Biochemist: The target is an anti-sigma factor antagonist from an Acidobacteriota bacterium.

Target sequence: MRIKQRTSGPVVILDLDGRMTRNDGFGTVKAAVAPLLKQGHSQLLLNMANVTYMDSTGIGELVSVFITTRNNHGKLKLVNLTDRMRELFEVAKLVHVFEVFDDEADALQSF

Starting minibinder: SFFDFNILEIQFLTVYTLLYIKKGGEVTEEEFLEELRRRGASEEEVERQRRFFRENEEEFKEWFQ

Here is the predicted structure of the unmutated complex.
Amino acid sequence: MRIKQRTSGPVVILDLDGRMTRNDGFGTVKAAVAPLLKQGHSQLLLNMANVTYMDSTGIGELVSVFITTRNNHGKLKLVNLTDRMRELFEVAKLVHVFEVFDDEADALQSF
Amino acid sequence: SFFDFNILEIQFLTVYTLLYIKKGGEVTEEEFLEELRRRGASEEEVERQRRFFRENEEEFKEWFQ
Repeated sequence: MRIKQRTSGPVVILDLDGRMTRNDGFGTVKAAVAPLLKQGHSQLLLNMANVTYMDSTGIGELVSVFITTRNNHGKLKLVNLTDRMRELFEVAKLVHVFEVFDDEADALQSF
Repeated sequence: SFFDFNILEIQFLTVYTLLYIKKGGEVTEEEFLEELRRRGASEEEVERQRRFFRENEEEFKEWFQ
């Protein structure tokens, strides 16, 4: 998992690239988000366009990051789920947990 | 389908997170299990979830900090 950080106004955008699994990339997203919240950033957007695979451990990290962001009075949103990740989110009922957008501009306007 | 999922973990994460949001904070084992029952879980499912919760409690404390 590699992460590139961008900003758009008050929103910090994290471009995720790779896998979120027990054996590959686990903890990388949380390690990127934790210092941002400590620095007072409260509006986080995860760009999922290049997240190619996720297992239940990766889902757990994503939920953990969402909860940590919420506990620090922030908002975490997702954009650009692949078709495979969208199918996973529907089957797992994760659409009830996360706000998911198909377009970055729409996601940015929603904060 | 194409994903390597533990259905028990996904059910736990989904229900626990929704209850955590509704409550506004930490969820006890009994609150979680009671919510599963309200959602129509069988006593067999509740017992599997109780075991899963207890086996992973320390990891979840880290996740929900």

All structures and outcomes here, whether gains, losses or ties, are computed rather than measured.

Round one swaps the binder's F5W + L13F + L18E, in a loop and the first helix. The parent sequence has no reliable pose, so their old contacts are unknown. Is predicted binding better?

Structural biologist: No, it's worse. The variant has no reliable pose either, so no contact explains the drop.

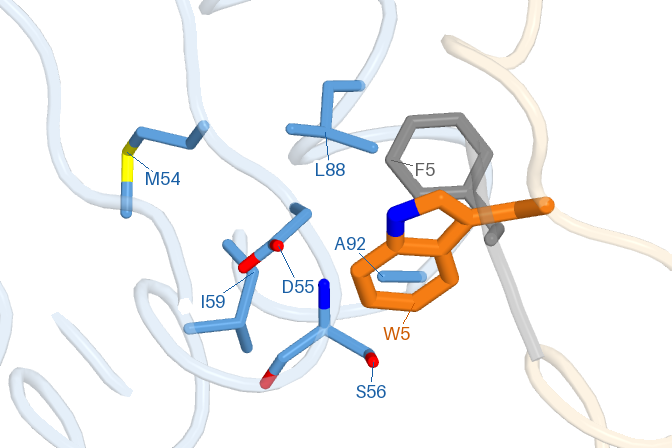
F5W near target M54, S56 and I59, with the old side chain gray, the new one orange and target residues blue. Here and below, any dashes link polar atoms that lie close in one sampled model; some don't hold up in repeat predictions, and the text doesn't count them.

Biochemist: Does F5Y + L18W + I21Y, in the same loop and helix, represent a predicted improvement?

Structural biologist: No, a regression. These aromatics leave the binder's placement unresolved.

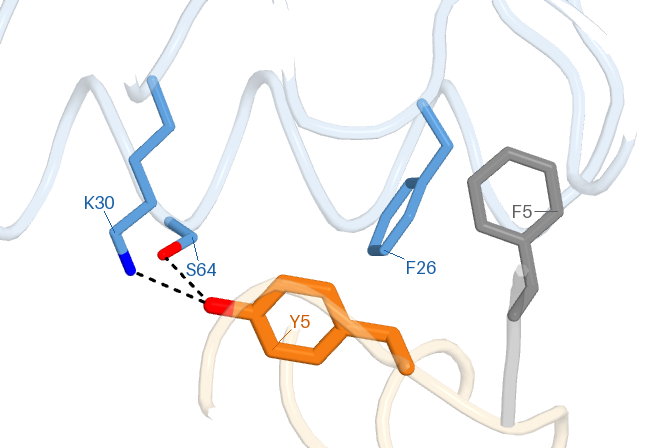
F5Y near target F26, K30 and S64, with the old binder overlaid.

Biochemist: What would you anticipate from F3Y + D4Y + E62M + F64Y, in the opening loop and third helix?

Structural biologist: Essentially no predicted change, and still no trustworthy interface.

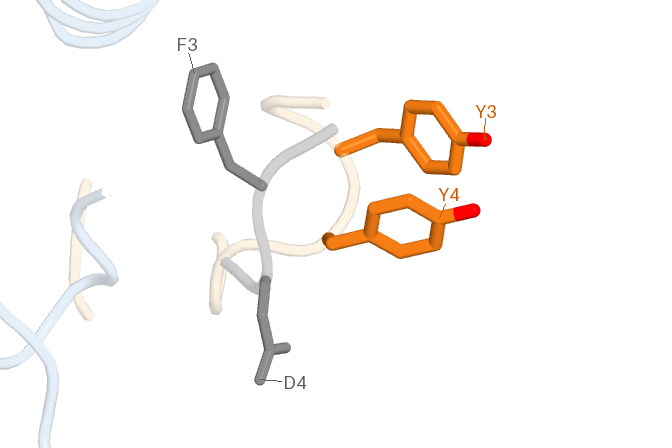
F3Y + D4Y with the old binder overlaid and no target residue within drawing range.

Biochemist: Which direction does modelled binding move with I7L, in the first helix?

Structural biologist: It stays flat. Rearranging that side chain's branching doesn't settle the pose.

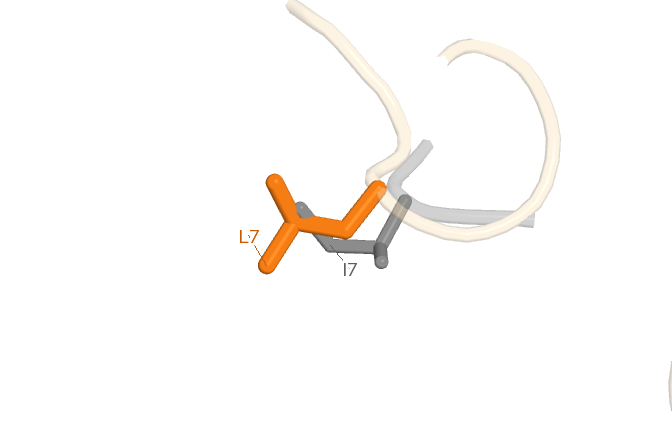
I7L, with no target residue close enough to draw.

Biochemist: Does F3Y + D4E + L13M + T14I, in the opening loop and first helix, give the target a stronger predicted partner?

Structural biologist: No, a weaker one. With the docking uncertain, I can't say why.

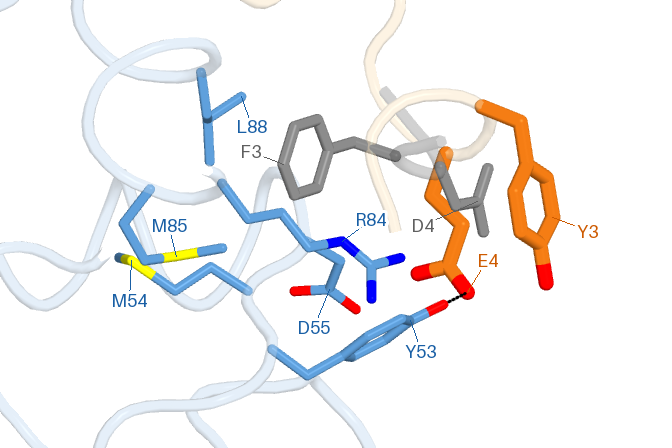
F3Y + D4E near target Y53, M54 and R84.

Biochemist: Does W63L, in the third helix, leave predicted binding intact?

Structural biologist: Yes, essentially untouched, and the pose remains uncertain. The starting design is still the parent sequence.

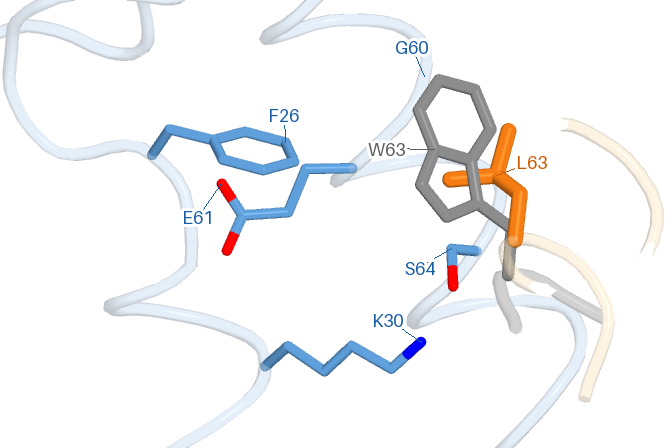
W63L near target F26, K30, G60 and S64.

Biochemist: Is predicted binding better after F5W + I21M + W63L, again with no known contacts to lose?

Structural biologist: Better, yes, and this becomes the parent sequence. A credible pose appears. The binder's M21 lies against target F66 and R70, and L63 against target G60. Backbone hydrogen bonds link W5, M21 and L63 to target S56, R70 and S64, respectively. Flexible methionine may fit well between an aromatic ring and arginine's long stem, but the credit belongs to the combination.

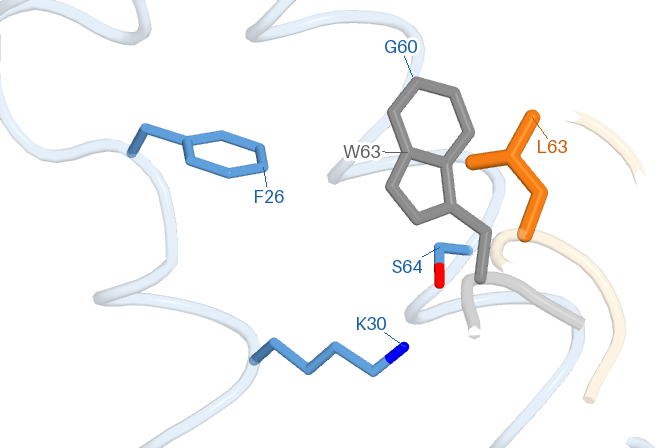
W63L near target F26, K30, G60 and S64.

Biochemist: Next is D4N + F60L + L63W. The binder's D4 grazes target S56, F60 has no lasting contact, and L63 meets target G60 and S64. Is that a predicted improvement?

Structural biologist: No, neither better nor worse. N4 and L60 behave like their predecessors. W63 adds packing on target S64, and the binder's F64 gains a backbone hydrogen bond to target N71, without net benefit.

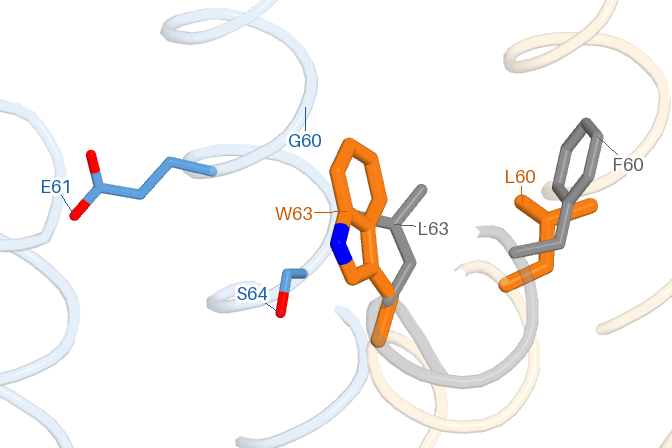
L63W + F60L, with target G60, E61 and S64.

Biochemist: The binder's L13 rests on target V63. What would you expect from L13F alone?

Structural biologist: A large predicted improvement, and a new parent sequence. F13 covers both target V63 and G60. Glycine has no side chain, so it probably leaves room that a flat ring fills better than leucine. The binder's F2, F3 and Q65 also gain contacts with target R22, S56 and T68, respectively. This swap was part of round one's losing set, so context matters.

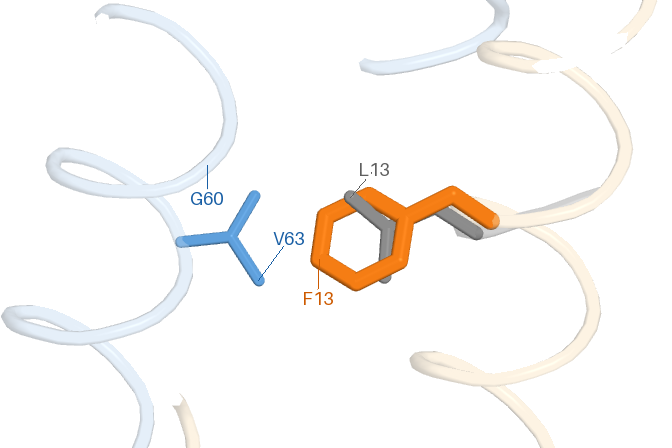
L13F beside target G60 and V63.

Biochemist: The binder's F2 leans on target R22, F26 and T57. Which way does modelled binding move with F2L?

Structural biologist: Nowhere. L2 instead touches target G60 and makes a backbone hydrogen bond to target S56, while the binder's F3 loses packing on both. The loop seems able to trade contacts.

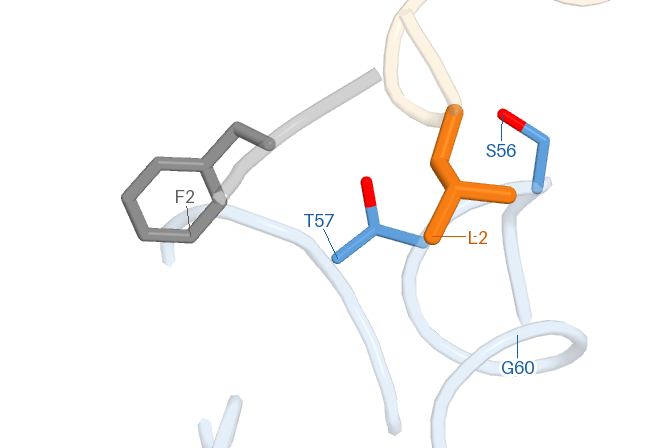
F2L beside target S56, T57 and G60, with the old binder overlaid.

Biochemist: Now S1L + I7Q + F13M + Y20F. The binder's S1 brushes target F26, I7 contacts target V91 and A92, and F13 covers target G60 and V63. Y20 rests on target I67 and hydrogen-bonds to target N71. A stronger predicted partner?

Structural biologist: No, a far weaker one, with no dependable pose. Putting polar glutamine at a greasy patch, removing F13's ring and deleting Y20's hydroxyl could each contribute.

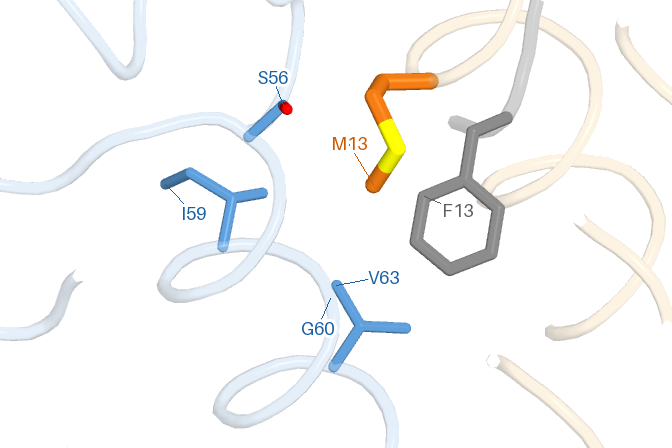
F13M near target S56, I59, G60 and V63.

Biochemist: Take F3M + I7Y + F13L + M21D. The binder's F3 contacts target S56, T57 and G60, M21 contacts target F66 and R70, and I7 and F13 sit as before. Does predicted binding stay intact?

Structural biologist: No, it's severely impaired, and the pose becomes unreliable. Undoing L13F probably hurts, and aspartate likely can't replace methionine's nonpolar packing, even near an arginine. These effects can't be separated.

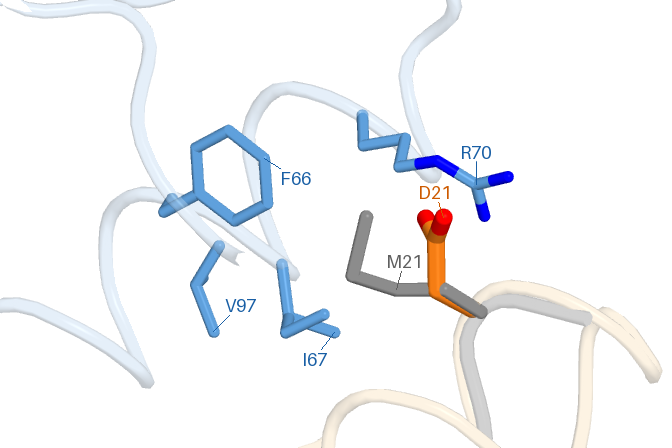
M21D overlaid on the parent's pose, near target F66, I67, R70 and V97.

Biochemist: Consider F2L + I7L + E9D + Q49G. The binder's F2 and I7 have the contacts described, while E9 and Q49, in the first and third helices, have no persistent ones. Is predicted binding better?

Structural biologist: Better, yes, and all four carry forward. L7 keeps target V91, while L2, D9 and G49 make no stable contact. The binder's F3 shifts toward target F26, M21 adds target I67, and F64 gains a backbone hydrogen bond to target N71. The binder may seat differently, but no single swap explains it.

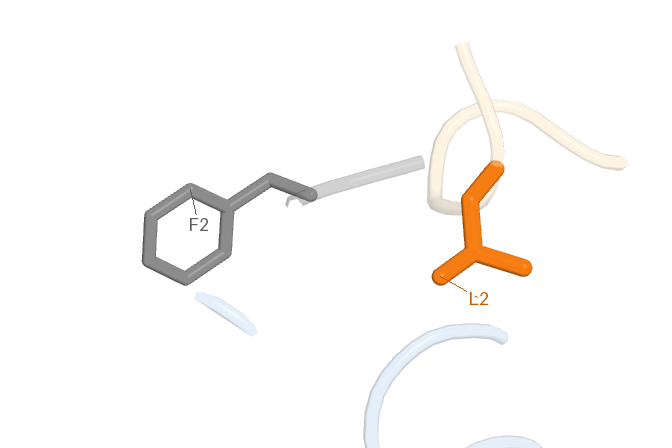
F2L with the old binder overlaid and no target residue near enough to show.

Biochemist: The binder's L63 now touches target S64, with a backbone hydrogen bond too. Is L63M a predicted improvement?

Structural biologist: No, it's a tie. M63 keeps both contacts, and it and F13 reach target G60. Side-chain identity may matter little here, since leucine, methionine and tryptophan all retain that backbone bond.

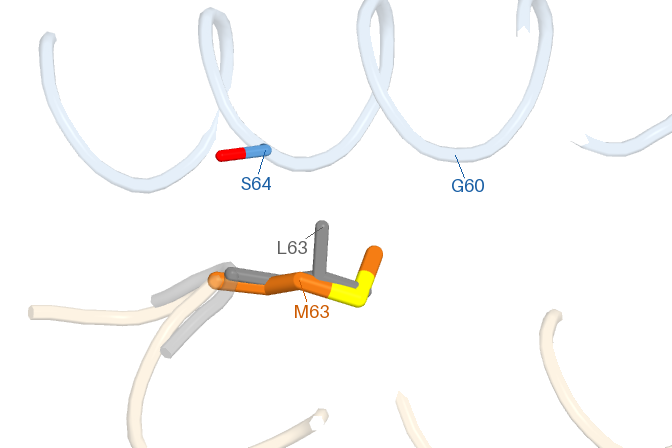
L63M beside target G60 and S64.

Biochemist: What would you anticipate from F60I? The binder's F60, in the third helix, has no consistent target contact.

Structural biologist: A predicted improvement, giving a new parent sequence. I60 makes no lasting contact either, though F13 regains target G60. The effect may be indirect, through packing within the binder.

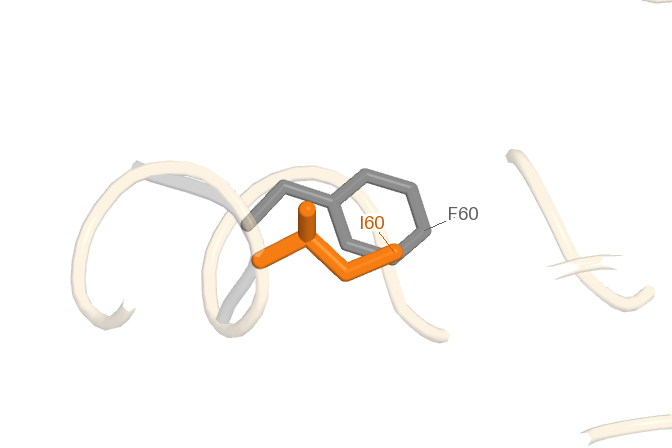
F60I, with no target residue within drawing range.

Biochemist: With the binder's F13 on target G60 and V63, where does modelled binding go with F13D?

Structural biologist: Sharply downward, and the pose is no longer credible. Aspartate probably both sacrifices the ring's packing and brings a charge to a nonpolar surface.

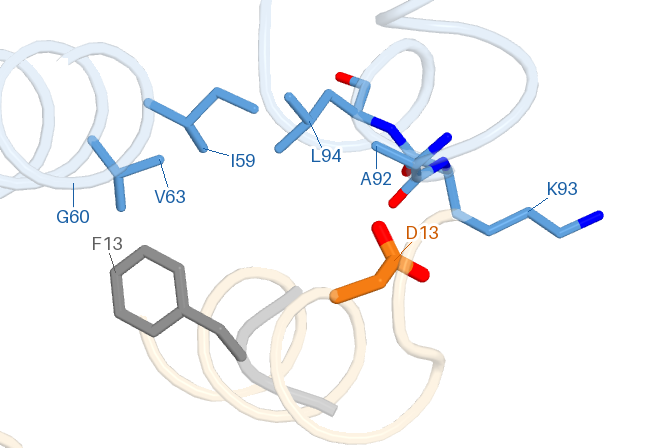
F13D overlaid on the parent's pose, near target I59, G60, V63 and L94.

Biochemist: Now F13Y + T17W + L18H + Q65M. Alongside F13's patch, the binder's T17 contacts target V63, I67 and V97, and L18 contacts target H96 and V97. Q65 makes a backbone hydrogen bond to target T68. Is this a stronger predicted partner?

Structural biologist: No, a much weaker one, without a reliable pose. Tryptophan may crowd threonine's site, and tyrosine and histidine add polarity to hydrophobic contacts, but none is tested alone.

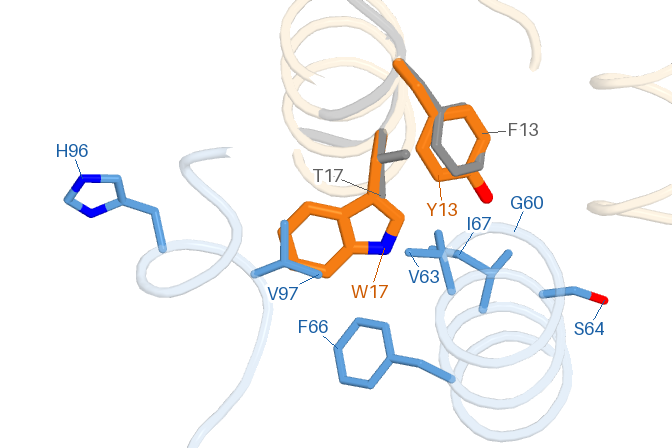
T17W + F13Y overlaid on the parent's pose, near target G60, V63, I67 and V97.

Biochemist: Which design is best overall?

Structural biologist: The one from round fifteen, predicted to bind far better than the start, with a confidently modelled interface. It carries F2L + F5W + I7L + E9D + L13F + I21M + Q49G + F60I + W63L.

Final sequence: SLFDWNLLDIQFFTVYTLLYMKKGGEVTEEEFLEELRRRGASEEEVERGRRFFRENEEEIKELFQ

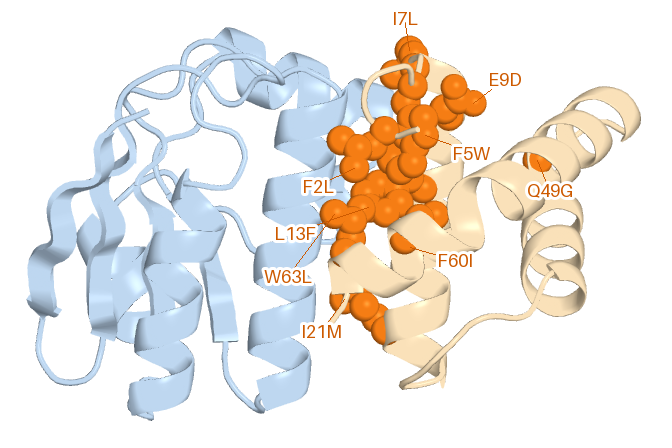
The final complex, with the target pale blue, the binder pale orange and side chains that differ from the start as orange spheres.

Biochemist: So what does this target want from a binder?

Structural biologist: The predictions favor a largely hydrophobic face on the first helix, with the clearest evidence for phenylalanine at position 13, over target G60 and V63. Around it, aliphatic L7, I10 and L18 meet target V91, I59 and V97, respectively. Compact T17 fits among target V63, I67 and V97, and flexible M21 spans target F66, I67 and R70.

Polar groups supply hydrogen bonds, from the binder's Q11 and T14 to the backbone of target V91 and A92, and from Y20 to target N71. Binder positions 63 to 65 add backbone bonds, and F64 packs on target V63 and I67. Positions 2 and 63 tolerate the hydrophobic alternatives tried, and isoleucine is favored over phenylalanine at 60, outside the interface.

The predictions argue against charge at position 13. Less certainly, because those swaps come in groups, they disfavor other replacements for F13, polar side chains at 7 and 18, bulk at 17, aspartate at 21 and loss of Y20's hydroxyl.